Variants of a minibinder against a DNA mismatch repair protein

The target is a DNA mismatch repair protein from Microbacteriaceae, or possibly one domain of it.

Target sequence: MTDTPFLAPLRAALPEVASVRGLALVPVKDGLWRVTGRSGAVLGHIERKLDDRGESFAARRLLPATRTLDLGTFWQLADAADCFR

Starting binder sequence: SEYKKILNEMIEIIKKIASNDKDPEQIEQMNSLINYIEKIIKNGDFTLDNAKEIQEQAQMTLDMVAEDMPGFGNDFERLLKLAQELVKLAAQ

Folding the sequences together gives this model.
């Protein structure tokens, strides 16, 4: 019914926003989260990666002019999120 | 008017990014956002709700695309600033 229904269903089809360590992890797509602080500010992203050793979570801090800083790769989503505290 | 100028500048930025992208899914998403914005300009039905939707879709574009296109960081930053101004304008 709306002019942008396909965009809304894409977002709505992802898991709900998770609260981790006082941060909001907003699903953007399967395996990609936007990390926001308590003020709503976008702090960076966490990306799920799959390789021969299994699932891991790469954290990237967002910098001015949309540059990124690698914060590391972690075996648990919560540990990746801790990097933004 | 003022909101249409902002919307047209946003369209130009999104077109620039999309024309340099090689991922068909990303291109399709950006074209869909362009089409949404174009309908608002044509119909003149600018609202707070659709300004907020444009802002979220601009943010999603950055979330999904910017890492793959590091030379466009300033374009994404400008796009998000315009989206913020659009919401402010719709709220007055």
């Amino acid at each position: 019914m709306t002019d942008t229904p396909f965009l809304a269903p894409l977002r709505a089809a992802l898991p709900e926003v998770a609260s981790v360590r006082g941060l909001a992890l907003v699903p953007v797509k399967d395996g990609l989260w936007r990390v926001t602080g308590r003020s709503g500010a976008v702090l960076g992203h966490i990306e799920r990666k799959l390789d021969d050793r299994g699932e891991s979570f790469a954290a990237r801090r967002l910098l001015p002019a949309t540059r990124t800083l690698d914060l590391g790769t972690f075996w648990q989503l919560a540990d990746a999120a801790d990097c933004f505290r | 008017s003022e909101y249409k100028k902002i919307l047209n500048e946003m369209i130009e930025i999104i077109k620039k990014i999309a024309s340099n992208d090689k991922d068909p899914e990303q291109i399709e998403q950006m074209n869909s956002l362009i089409n949404y914005i174009e309908k608002i300009i044509k119909n003149g039905d600018f609202t707070l709700d659709n300004a907020k939707e444009i802002q979220e879709q601009a943010q999603m574009t950055l979330d999904m695309v910017a890492e793959d296109m590091p030379g466009f960081g300033n374009d994404f930053e400008r796009l998000l600033k315009l989206a913020q101004e659009l919401v402010k304008l719709a709220a007055q």

Every structure and outcome here comes from a computer prediction, and none has been measured in a laboratory.

Round 1 makes the mutation E77→D in helix 4 of the binder, and the calculation strongly disfavors it. The original glutamate only grazes target P64, A65 and T66. Aspartate keeps the negative charge on a side chain one carbon shorter, yet the binder can no longer be placed reliably on the target. Such faint contacts do not explain so large a drop. The starting design remains the incumbent, the best design so far and the one on which the next mutation is made.

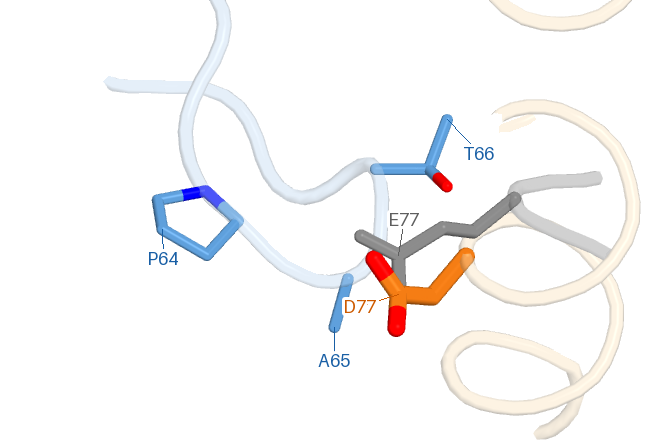
Binder E77→D beside target P64, A65 and T66, with the old side chain in gray, the new one in orange and target residues in blue. These views use one predicted model apiece and draw its polar contacts as dashes; the discussion ignores those that don't recur across predictions.

Round 2 tries M64→I in binder helix 3, which is inferior by the score. The methionine rests against target V28, a contact between two nonpolar side chains. Isoleucine is also nonpolar, though branched and less flexible, and with it the predicted arrangement of the two proteins is uncertain. There are no dependable new contacts to compare, and the incumbent keeps M64.

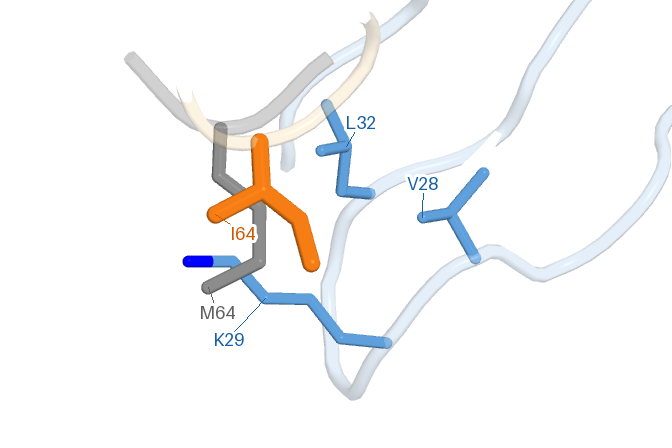
Binder M64→I with target V28, K29 and L32.

In round 3, S32→K in binder helix 2 is favored by the calculation. Neither the small, neutral serine nor the long, positively charged lysine makes a consistent contact with the target in this comparison, so the contacts leave the gain unexplained. K32 is carried forward in the new incumbent.

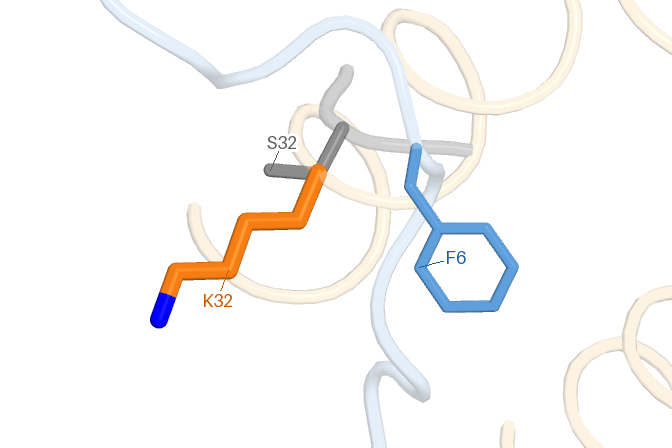
Binder S32→K with target F6.

Round 4 introduces N35→H, also in binder helix 2, and the result is inferior by the score. Neither residue engages the target steadily. Elsewhere, however, binder E67 loses its hydrogen bond to target T68, and binder G73 loses its backbone hydrogen bond to target T66. The histidine may therefore act indirectly, by altering how the binder sits. N35 stays.

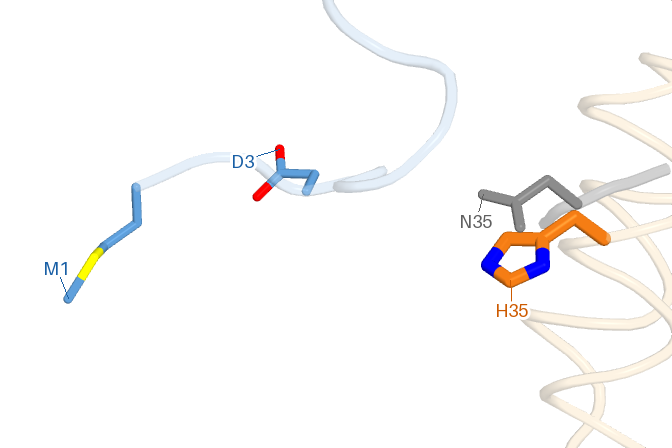
Binder N35→H with target M1 and D3.

Round 5 applies E77→D to the binder that now carries K32, and the calculation disfavors it. In this incumbent, E77 hydrogen bonds to the backbone of target A65 and also lies against that loop residue. Aspartate preserves the hydrogen bond but gives up the packing. Binder A66 gains a contact with target T66, while binder E67 loses its hydrogen bond to target T68 and comes close to target E47, another negative charge. The losses and the possible repulsion may outweigh the added contact in this setting, and the mutation is dropped.

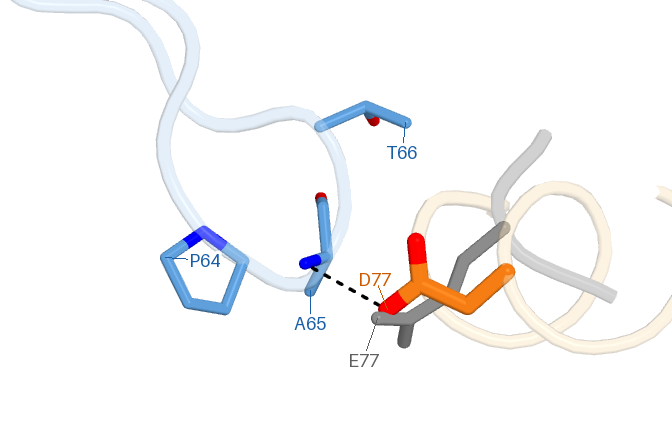
Binder E77→D with target P64, A65 and T66.

Round 6 tests E77→S at the same binder position, and it is far inferior by the score. The prediction does not settle on a placement for this variant. A carboxylate is a good hydrogen bond acceptor for an exposed backbone NH in a loop, and serine's short, uncharged side chain may be unable to replace the glutamate's link to target A65. The incumbent is unchanged.

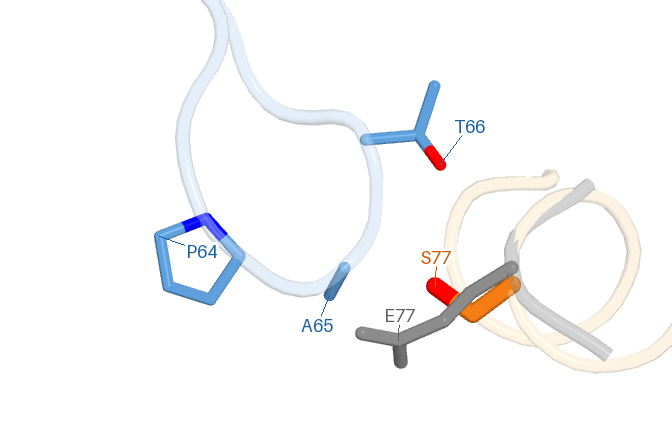
Binder E77→S, laid onto the earlier design's pose, with target P64, A65 and T66.

The mutation in round 7 is E53→N in binder helix 3, which the calculation strongly disfavors. E53 forms a salt bridge, a close pairing of opposite charges, with target R11. Asparagine is shorter and neutral, and the variant has no trustworthy position on the target. Losing the charge pair is a plausible cause, although this one substitution cannot separate charge from length. E53 is retained.

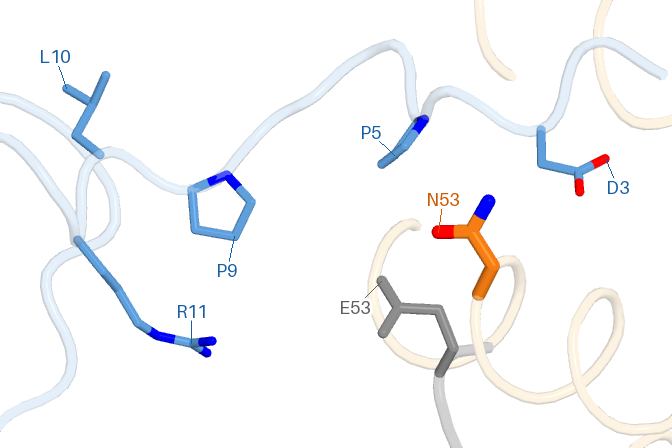
Binder E53→N with target D3, P5, P9, L10 and R11.

Round 8 makes D63→E in binder helix 3, and the variant is far inferior by the score. D63 does several jobs at once: it nestles against target V28, R34 and H45, forms a salt bridge with that arginine and hydrogen bonds to that histidine. With glutamate, the modelled complex becomes unreliable. Since the charge is the same, the likely problem is geometry, with the extra carbon pushing the carboxylate beyond the spot where it can meet both polar partners on the target's strands. D63 stays.

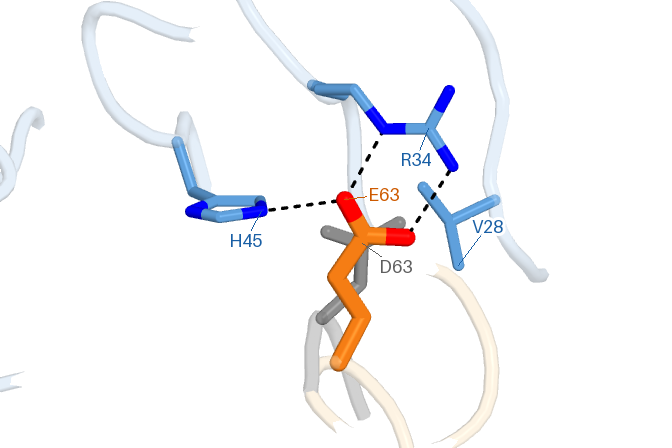
Binder D63→E with target V28, R34 and H45.

In round 9, D68→H in binder helix 3 is heavily disfavored by the calculation. The aspartate has no persistent partner on the target, yet replacing it leaves the binder's placement in doubt. The contacts do not account for this. An effect on the binder's own helix or its overall charge is possible, and the incumbent keeps D68.

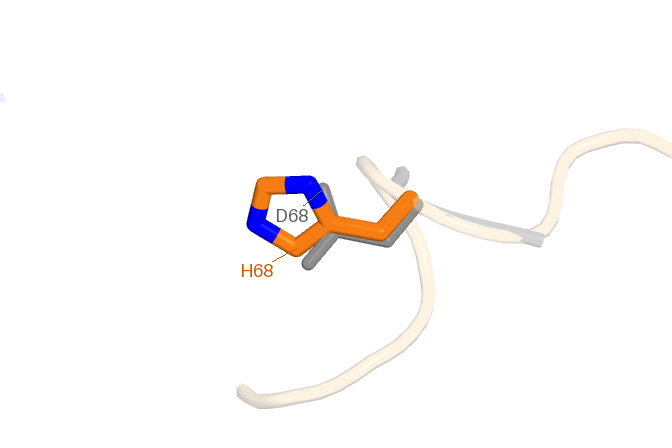
Binder D68→H, laid onto the earlier design's pose, with no target residue near enough to be drawn.

Round 10 tries L62→A in binder helix 3, and by the score it is far inferior. The leucine leans on target T66, whereas alanine makes no lasting contact with the target. The backbone hydrogen bond from binder G73 to target T66 also disappears, as does a contact between binder M60 and target R11. Threonine offers a methyl group for nonpolar packing, and the leucine's reach probably helps hold the binder against this part of the target. Binder L62 is kept.

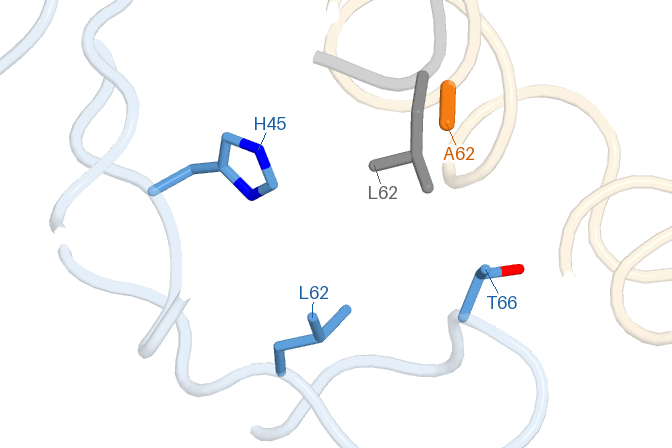
Binder L62→A with the target's H45, L62 and T66.

Round 11 places E77→Y in binder helix 4, and the calculation strongly disfavors the change. The glutamate's hydrogen bond and packing at target A65 give way to a complex with no dependable arrangement. Tyrosine is large and serine is small, but both remove the carboxylate and both fare badly, which suggests that the acidic group matters here. The incumbent stands.

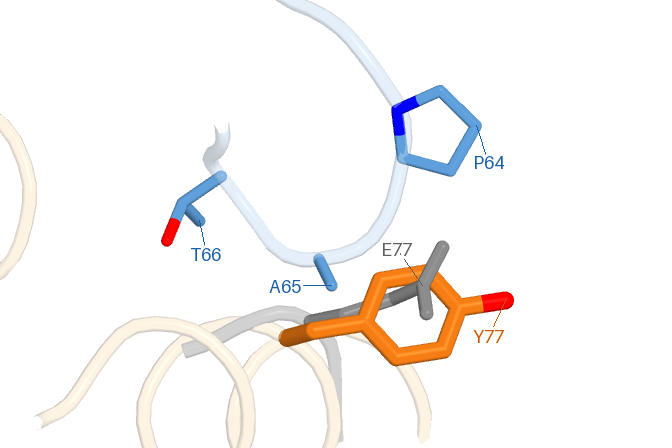
Binder E77→Y with target P64, A65 and T66.

Round 12 makes M64→I in the binder carrying K32, and it is superior by the score. Isoleucine sits against target V28 just as methionine does. Its compact, branched shape may suit the valine, but that cannot be the whole explanation, because the same mutation is disfavored in round 2. The two parent binders differ only at position 32, so the predicted benefit depends on that background in a way the contacts do not reveal. The new incumbent carries K32 and I64.

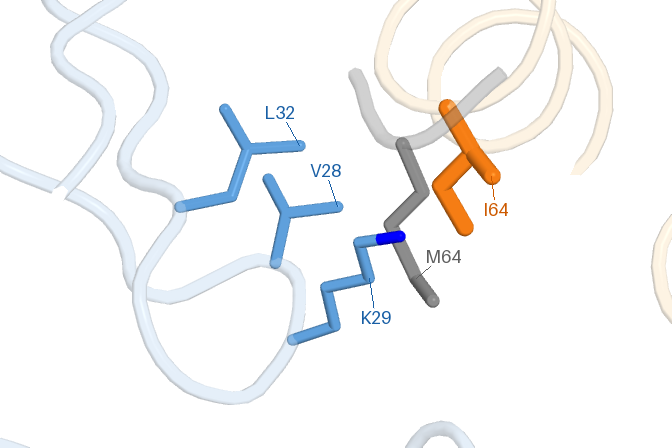
Binder M64→I beside target V28, K29 and L32.

For round 13 the binder receives D63→W, which proves far inferior by the score. Tryptophan cannot reproduce the aspartate's salt bridge to target R34, and its large ring system probably fits poorly among target V28, R34 and H45. No convincing docked arrangement emerges. Together with the glutamate variant, this points to a site suited to a short acidic side chain, and D63 remains.

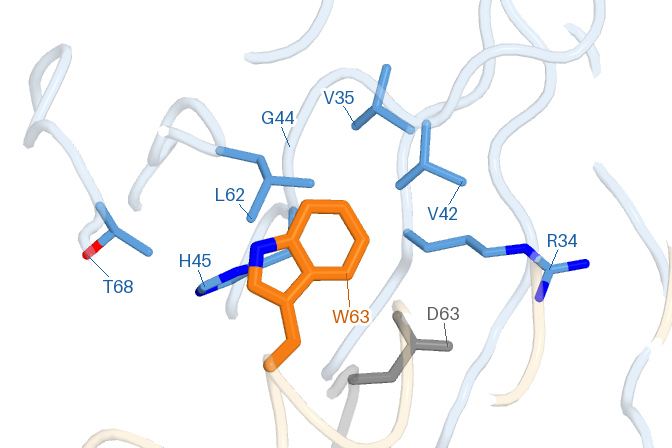
Binder D63→W with target residues including R34, V42, H45 and L62.

Round 14 applies E77→D to the binder carrying K32 and I64, and the calculation favors it. Aspartate retains the hydrogen bond to the backbone of target A65, while giving up the glutamate's packing there and a backbone hydrogen bond to target T66. Binder G73 also loses its backbone hydrogen bond to that threonine. Binder A66 now touches target T66, and binder E67 moves near the like-charged target E47.

Much of this also happens in round 5, where the outcome is the opposite, so the contacts alone do not explain the gain. The only sequence difference between those rounds is at binder position 64, and perhaps isoleucine there seats the binder in a way that suits the shorter acid. D77 joins the incumbent.

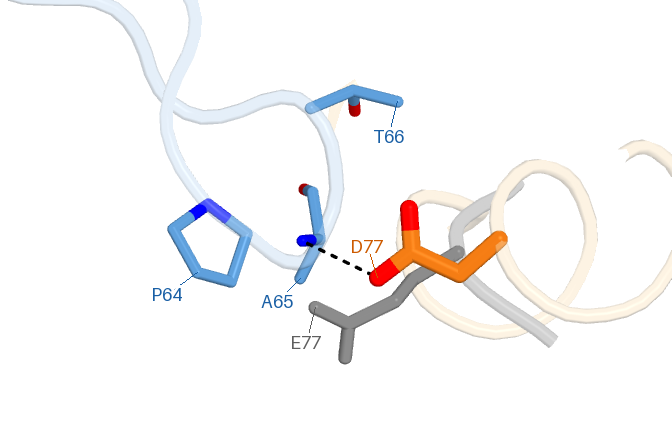
Binder E77→D alongside target P64, A65 and T66.

Round 15 introduces M60→Y in binder helix 3, and it is strongly disfavored by the calculation. Methionine only brushes target L10, V28 and R34, whereas tyrosine presses against target P9 and V28. Firmer local contact need not improve a design: the rigid ring may disturb the fit around target V28, which binder D63 and I64 already use. M60 stays.

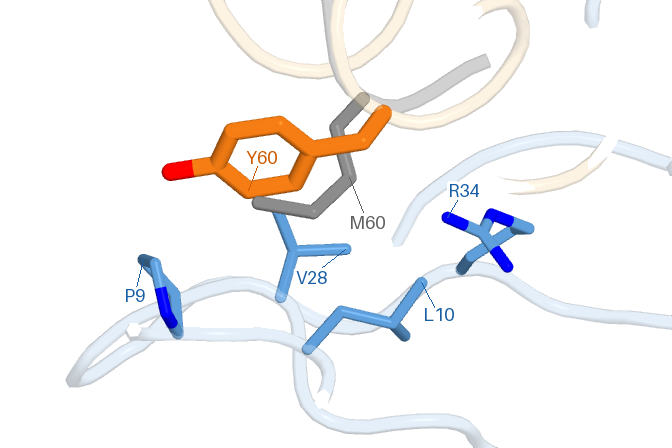
Binder M60→Y with target P9, L10, V28 and R34.

In round 16, Q59→M in binder helix 3 is inferior by the score. Glutamine lies along target R34, and methionine keeps that contact while also reaching target V42. Elsewhere, binder K32 loses the contact it makes with target F6 in this incumbent, and binder E67 is no longer close to target E47. Added packing and separated like charges would ordinarily be expected to help, so the cost may lie in the lost contact with target F6 or in removing a polar amide beside the arginine. Q59 is retained.

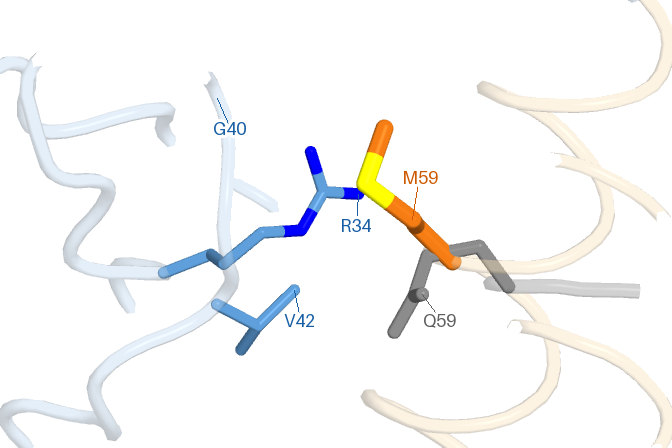
Binder Q59→M with target R34, G40 and V42.

The best design overall is the incumbent from round 14, which combines S32→K, M64→I and E77→D. It is far superior to the starting design by the score, and its interface is predicted with confidence.

Final binder sequence: SEYKKILNEMIEIIKKIASNDKDPEQIEQMNKLINYIEKIIKNGDFTLDNAKEIQEQAQMTLDIVAEDMPGFGNDFDRLLKLAQELVKLAAQ

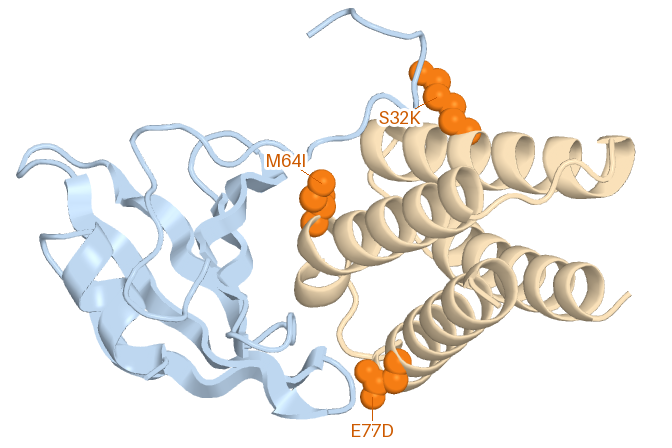
The whole final complex, with the target in pale blue, the binder in pale orange and the side chains that differ from the start as orange spheres.

Against this target, the predictions favor a binder that lays helix 3 against the target's strands. At its center they favor a short acid, binder D63, meeting target R34 and H45, with binder E56 forming another salt bridge to the arginine and the polar Q59 lying alongside. Nonpolar side chains flank the aspartate: binder I64 meets target V28, and binder L62 joins A66 and F76 around target T66. Binder E67 pairs with target R60, despite the nearby target E47. From helix 2, binder Q29, K32 and L33 gather around target F6, while binder Y36 and, from helix 3, Q57 cover target L7. Binder position 77 does best with an acid that hydrogen bonds to the backbone of target A65.

The calculations argue against lengthening or enlarging binder residue 63, trimming 62 to alanine, removing the acid at 77, or placing tyrosine at 60 or methionine at 59. They also favor keeping binder N35, E53 and D68 over the replacements tried, although none is a steady contact in the final interface. The finer preferences are best taken together, since isoleucine at 64 is favored only with K32 present, and aspartate at 77 only with both in place.